# Side-chain recognition in a minibinder for a CBS domain protein

The target is a CBS domain protein from Gammaproteobacteria.

Target sequence: MTSPKILVRDHMKSAAYTFAPTTSVEEVVKTLVKNKIIGAPVIDADKKLLGFITEQDCLKQILNDSYYCEDRQNAEDIMRSNPLSVSPNDDIMKLAENMTQKLPKIYPVVEEGRVIGLITRHEVLKALSLARVQVCSTK

Starting binder sequence: SEEVFAYLRKVAEDYEAGQAIANHSKRIARRLLRQIRSGKLGEEERERAINHTRFLIRSFEALGMEYDAERFKRKLNQ

Backbone model:
């Protein structure tokens, strides 16, 4: 048997909010703000990952183009089109190492191209904190 | 090790820069398609805009942006 890992699948949360590529940026912003989420995947009808949009991506767009308001833009226009993602089988320790770099703070969890969840710094910290408590309590 | 950290930093820099370049290229492609469809371009200008759009589509394919490549192909052919 291999050494136990702390897996992404056991600590990820559902992707409660997703966007179609044709969702307007206005609606994306409203959804992120109303629901207090820092980012969400853009998916197709088969839940395949097409891109990812964060609050920061929306801020950059608003600051760069909001003055003119000339073109209606959709999620597909501002999304990260080849976003970094993680597998449900990935080791949370390795993800945590990446999160201490200038890599993303939130990742879509993808299996066979389909979004099955999200994992943020919060979920990673919680998982590592719980694992440390169990190790120390067993002596 | 130093080599692993150097690699991770390089990936981080490439990721953000790549997304910025990709989004800029998507904006250009949208503008070119609007110009092509407007009927306001002369024959030579229209051909150059079409060729420029085709170049951007190939770039999207090379960057693994298949959804964007396909959507701009469809729009160019409409």

All structures and outcomes here are computed rather than measured, with each substitution judged by how a predictive model scores the interface.

## Gln19Ser + Tyr67Asn

The first candidate, Gln19Ser + Tyr67Asn, is computed to be highly unfavorable. In the starting binder, Gln19 on helix 1 lies against target Arg80 and hydrogen-bonds to the backbone of target Ser81. Tyr67 on helix 3 rests on target Pro21, Leu50 and Met79 and hydrogen-bonds to target Glu76. The shorter replacements probably cannot reach these partners, but no reliable complex is predicted, and the blame cannot be divided. The starting design remains the parent sequence.

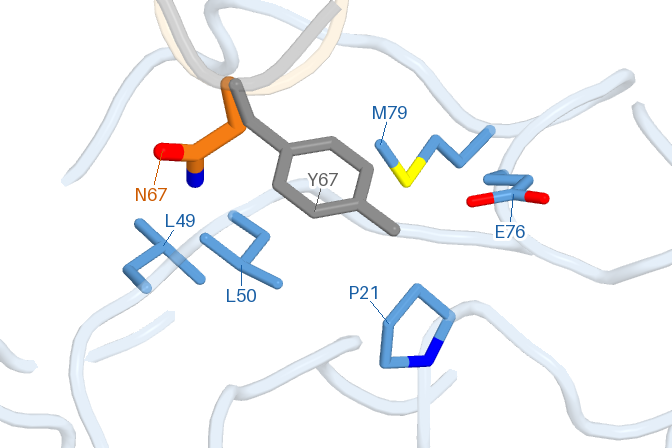
Tyr67Asn overlaid on the parent pose near target Pro21, Leu50, Glu76 and Met79, with the old side chain gray, the new one orange and target residues blue. Only one of the repeated predictions is pictured each time, with dashes for its possible hydrogen bonds; the description keeps to bonds found in a majority of the models.

## Asn23Asp + Lys26Arg + Asp68Asn

With Asn23Asp + Lys26Arg + Asp68Asn, predicted affinity is far lower. All three original residues form hydrogen bonds to the target: Asn23 to the backbone of Ile78, Lys26 to Ser81 and the backbone of Glu76 and Met79, and Asp68 to Ser81. Altering charge and geometry together may disrupt this network, although the candidate's placement is too uncertain to show how.

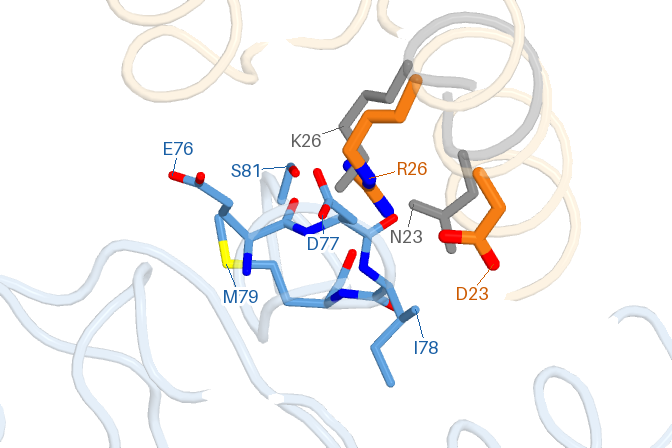
Lys26Arg and Asn23Asp overlaid on the parent pose beside target Glu76, Asp77, Ile78, Met79 and Ser81.

## Asn23Leu

Asn23Leu is predicted to strengthen binding greatly. This helix 1 position gives up its hydrogen bond to the backbone of target Ile78 but stays in contact with that residue. Elsewhere, binder Tyr15 loses contact with target Arg80. A nonpolar partner appears to suit the isoleucine better, perhaps because an amide must shed bound water to enter the interface and its hydrogen bond repays little of that cost. Leu23 enters the parent sequence.

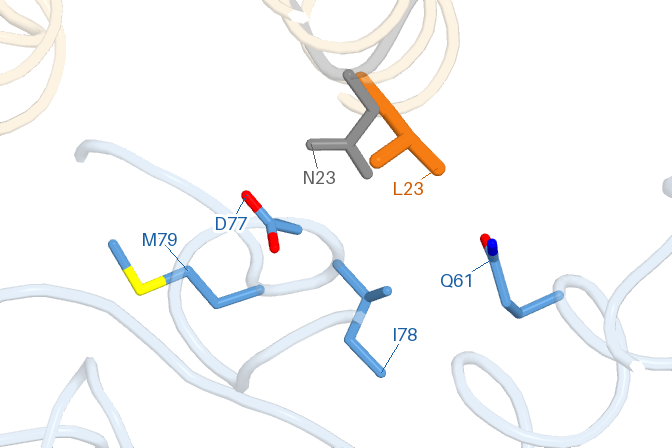
Asn23Leu with target Gln61, Asp77, Ile78 and Met79.

## Asp14Trp + Met65Ala

The pair Asp14Trp + Met65Ala is superior by the score. On helix 1, Asp14 only grazes target Lys102, and tryptophan finds no lasting partner. In the binder's loop, Met65 lies against target Ser81, whereas alanine merely brushes Ser81 and Asn82. Binder Tyr15 also loses its hydrogen bond to the backbone of target Leu84. These contacts do not explain the gain. Both substitutions are carried forward.

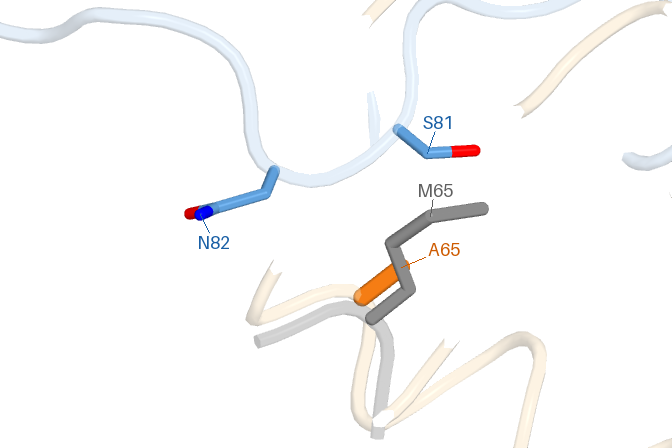
Met65Ala beside target Ser81 and Asn82.

## Phe5Trp + Val11Asp + Leu23Lys

The candidate bearing Phe5Trp + Val11Asp + Leu23Lys is expected to be a much weaker binder. In the parent, Phe5 lightly touches target Glu97, Thr100 and Gln101, Val11 skims target Leu103, and Leu23 sits against target Ile78. No dependable binding arrangement emerges for the candidate. Placing charges beside nonpolar target side chains is a plausible cause, but the larger ring at position 5 could also contribute.

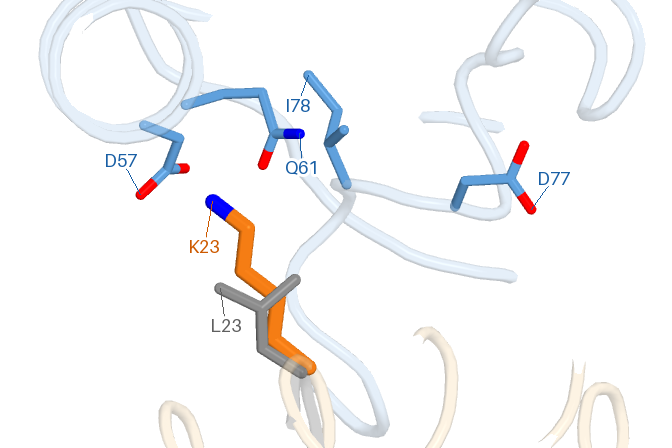
Leu23Lys overlaid on the parent pose near target Asp57, Gln61, Asp77 and Ile78.

## Leu8Ala + Arg34Gly

Leu8Ala + Arg34Gly leaves predicted affinity essentially unchanged. Binder Leu8 contacts target Glu97, Asn98 and Gln101, of which alanine keeps only Gln101, and glycine removes the salt bridge from position 34 to target Asp71. Meanwhile, hydrogen bonds appear from binder Arg9 to target Gln101 and from binder Tyr15 to the backbone of target Leu84. Either the lost contacts matter little or the new ones compensate. Neither substitution is kept.

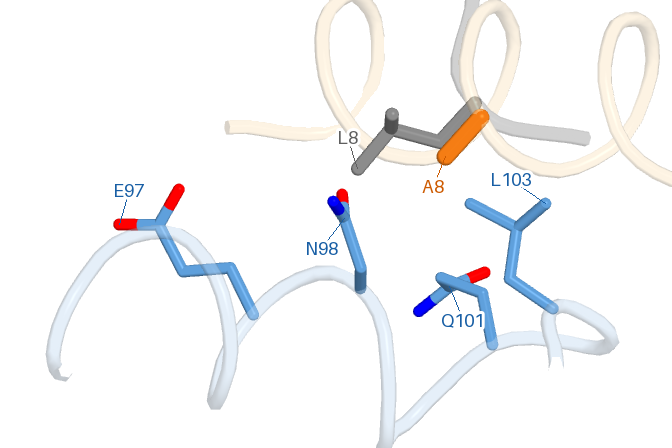
Leu8Ala with target Glu97, Asn98, Gln101 and Leu103.

## Trp14Asp

The reversion Trp14Asp is computed to be unfavorable. Neither residue makes a persistent contact with the target, so the interface offers no direct explanation. Because binder Ala65 stays in place, this comparison does isolate a benefit from Trp14, which is retained. Aspartate is a poor helix former, and one possibility is that replacing it steadies helix 1.

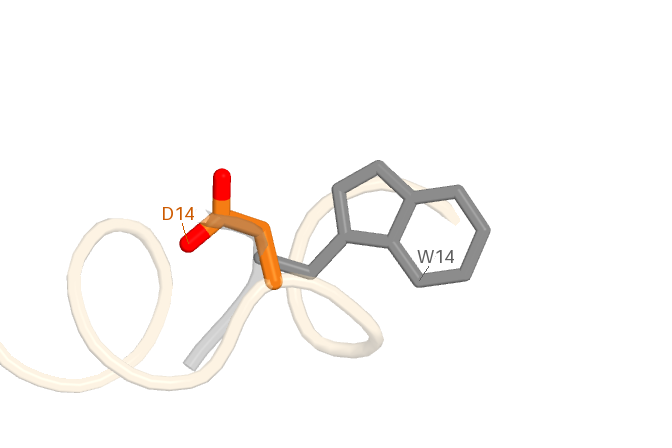
Trp14Asp, with no target residue near enough to be drawn.

## Tyr67His

Tyr67His is predicted to weaken binding severely. The parent's tyrosine lies across target Pro21, Leu50 and Met79 while hydrogen-bonding to target Glu76. With histidine, the binder cannot be placed reliably. Histidine is aromatic but smaller and more polar, which suggests that a ring alone is insufficient for this largely nonpolar patch.

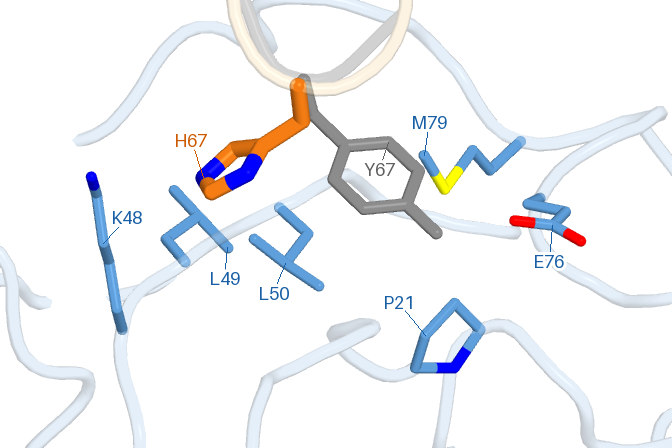
Tyr67His overlaid on the parent pose near target Pro21, Leu50, Glu76 and Met79.

## Lys26Arg

Taken alone, Lys26Arg is far inferior by the score. Arginine preserves lysine's hydrogen bonds to target Ser81 and to the backbone of target Glu76 and Met79. It also leans on target Asp77 and bonds to its backbone, while binder Leu8 gains contact with target Leu103. The added contacts do not account for the loss. Lysine's compact ammonium group may fit this cluster of oxygen atoms better than a broad, flat guanidinium group does.

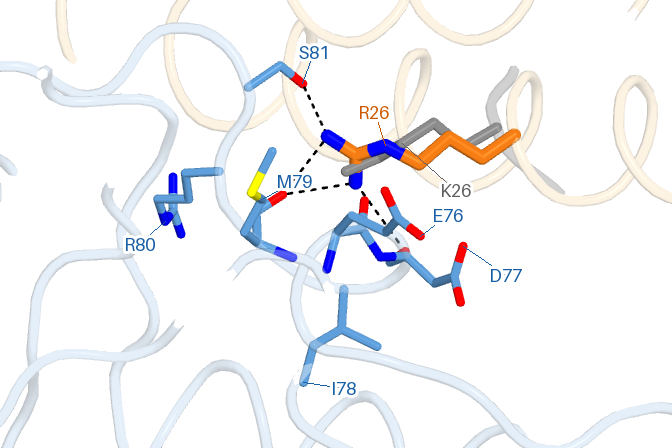
Lys26Arg beside the target segment from Glu76 to Ser81.

## Arg9Leu

Predicted affinity is lower with Arg9Leu. On helix 1, Arg9 makes only glancing contact with target Gln101, and leucine is similarly marginal against Gln101 and Lys102. So small a change in contacts explains little. A long polar side chain may simply suit this polar edge better than a hydrophobic one, and the parent sequence keeps arginine.

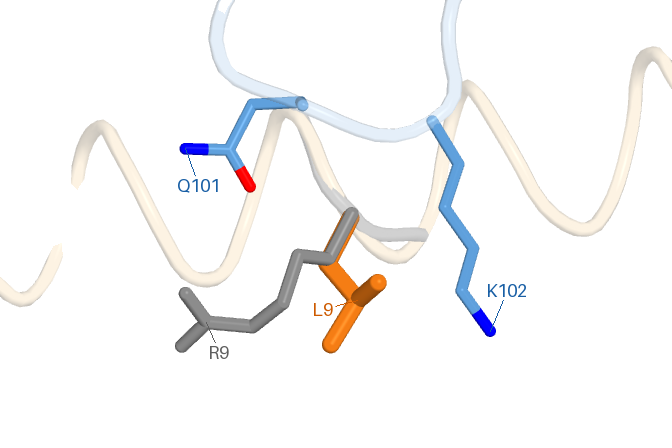
Arg9Leu beside target Gln101 and Lys102.

## Tyr67Ile

Tyr67Ile is computed to be strongly unfavorable. The parent's contacts with target Pro21, Leu50, Met79 and Glu76 give way to an uncertain complex. Isoleucine is hydrophobic, but it is short, branched and unable to form a side-chain hydrogen bond. Nonpolar character by itself therefore seems no substitute for tyrosine's reach and shape.

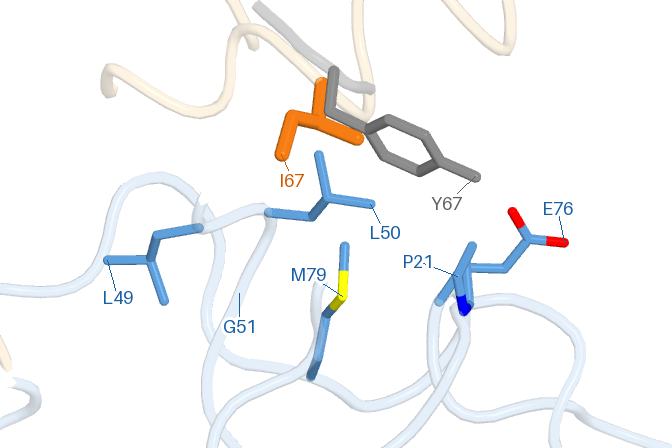
Tyr67Ile overlaid on the parent pose near target Pro21, Leu50, Glu76 and Met79.

## Tyr67Lys

The Tyr67Lys candidate is expected to be a far weaker binder. Lysine could in principle pair with target Glu76, but it offers no flat surface to target Pro21, Leu50 and Met79, and no trustworthy pose results. Together with the other replacements here, this suggests that the site favors a large ring and a polar tip in combination.

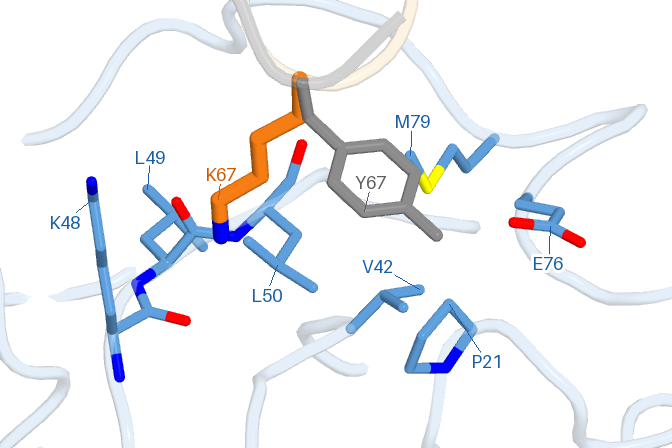
Tyr67Lys overlaid on the parent pose near target Pro21, Lys48, Leu50, Glu76 and Met79.

## Glu2Ser + Ala17Lys + Arg27Gly

Predicted affinity is higher for Glu2Ser + Ala17Lys + Arg27Gly, all on helix 1. Positions 2 and 17 have no regular target partner before or after, and glycine removes the hydrogen bond from Arg27 to target Gln61. Nearer the start of the helix, Leu8 gains contact with target Leu103 and Arg9 forms a hydrogen bond to target Gln101. A subtle reseating of the helix may be responsible, though no single substitution can be credited. All three join the parent sequence.

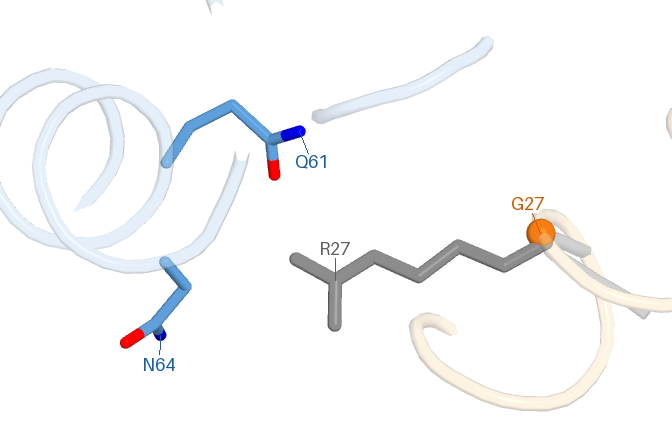
Arg27Gly with target Gln61 and Asn64.

## Arg30Asn

Arg30Asn is about level with the parent by the score. Binder Arg30 lies along target Asp77, forms a salt bridge with it and hydrogen-bonds to the backbone of target Arg72. Asparagine offers just a hydrogen bond to Asp77. Binder Arg34 loses its salt bridge to target Asp71, while binder Arg71 gains a hydrogen bond to the backbone of target Glu76. A neutral polar group thus appears adequate at position 30, but the substitution is not adopted.

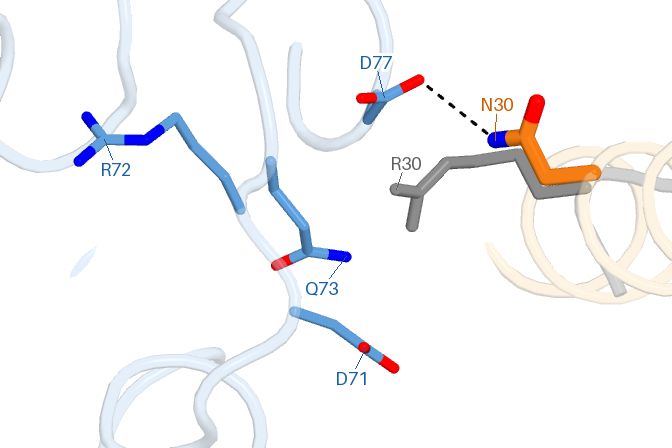
Arg30Asn with target Asp71, Arg72, Gln73 and Asp77.

## Tyr15Arg

Tyr15Arg is predicted to weaken binding. The tyrosine on helix 1 covers target Pro83, Leu84 and Pro104. Arginine still rests on Leu84 but replaces the proline packing with hydrogen bonds to target Asn82 and the backbone of Asn82 and Pro83.

Neighboring contacts also shift. Binder Phe5 trades target Gln101 for Lys94, binder Leu8 leaves target Glu97 and Gln101, and binder Ala12 and Glu13 meet target Leu84 and Leu103, respectively. The new interactions apparently do not make up for an aromatic ring on a nonpolar surface.

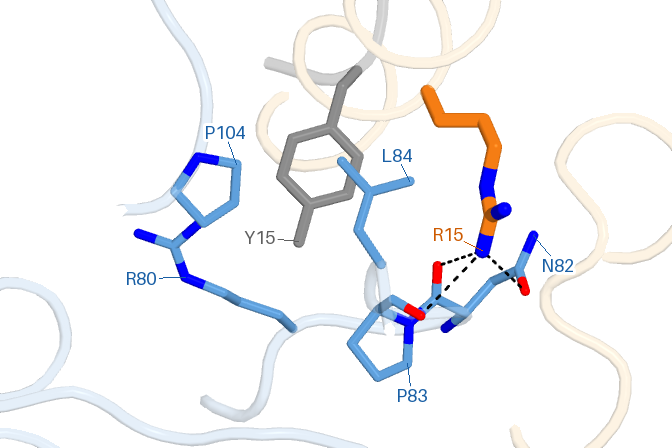
Tyr15Arg with target Arg80, Asn82, Pro83, Leu84 and Pro104.

## Tyr15Glu + Gln19Arg + Arg30Lys

Tyr15Glu + Gln19Arg + Arg30Lys is computed to be very unfavorable. Binder Glu15 keeps contact with target Leu84 but loses Pro83 and Pro104. Binder Arg19 gains a salt bridge to target Asp57, yet gives up the hydrogen bond to the backbone of target Ser81 and brings positive charge close to target Lys60 and Arg80. Binder Arg9 also loses its bond to target Gln101. Since Lys30 reproduces the contacts of Arg30, lost packing at position 15 and repulsion at position 19 are the likelier causes, although neither is isolated.

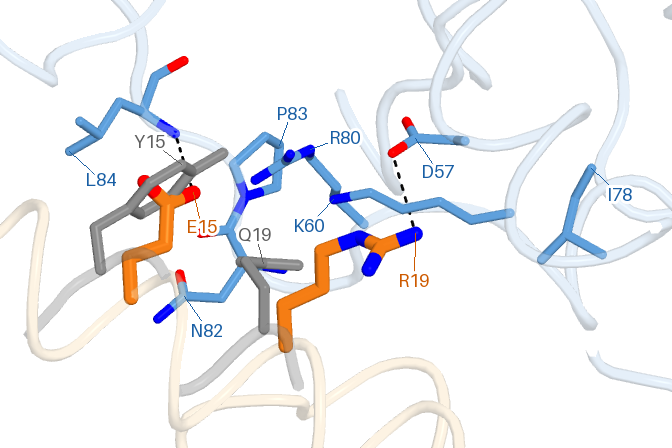
Tyr15Glu and Gln19Arg with target Asp57, Lys60, Arg80, Pro83 and Leu84.

## The resulting design

The best design overall carries Glu2Ser + Asp14Trp + Ala17Lys + Asn23Leu + Arg27Gly + Met65Ala. Its interface is modelled with confidence, and its predicted affinity is far higher than that of the starting binder.

Final sequence: SSEVFAYLRKVAEWYEKGQAIALHSKGIARRLLRQIRSGKLGEEERERAINHTRFLIRSFEALGAEYDAERFKRKLNQ

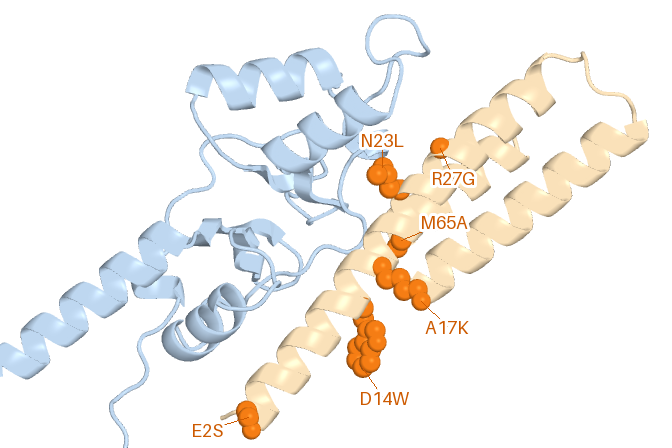
The whole final complex, with the target pale blue, the binder pale orange and side chains that differ from the start as orange spheres.

## What this target wants from a binder

The predictions favor nonpolar packing around a polar network centered on target Glu76 to Leu84. The binder is best served by leucine at position 23 against target Ile78, tyrosine at 15 over target Pro83, Leu84 and Pro104, and tyrosine at 67 spanning target Pro21, Leu50, Met79 and Glu76. At binder position 26, lysine is strongly preferred to arginine.

Binder Glu16, Gln19, Asp68 and Arg71 supply further polar contacts, though none is tested alone. Binder positions 8, 30 and 34 appear more tolerant, and tryptophan is favored over aspartate at 14 despite having no stable partner.

The predictions argue against replacing either tyrosine or putting leucine at position 9 and, less directly, against a charge at 23 or a positive charge at 19. They also caution against choosing a side chain merely because it adds hydrogen bonds, since shape and chemical fit appear to matter more on this surface.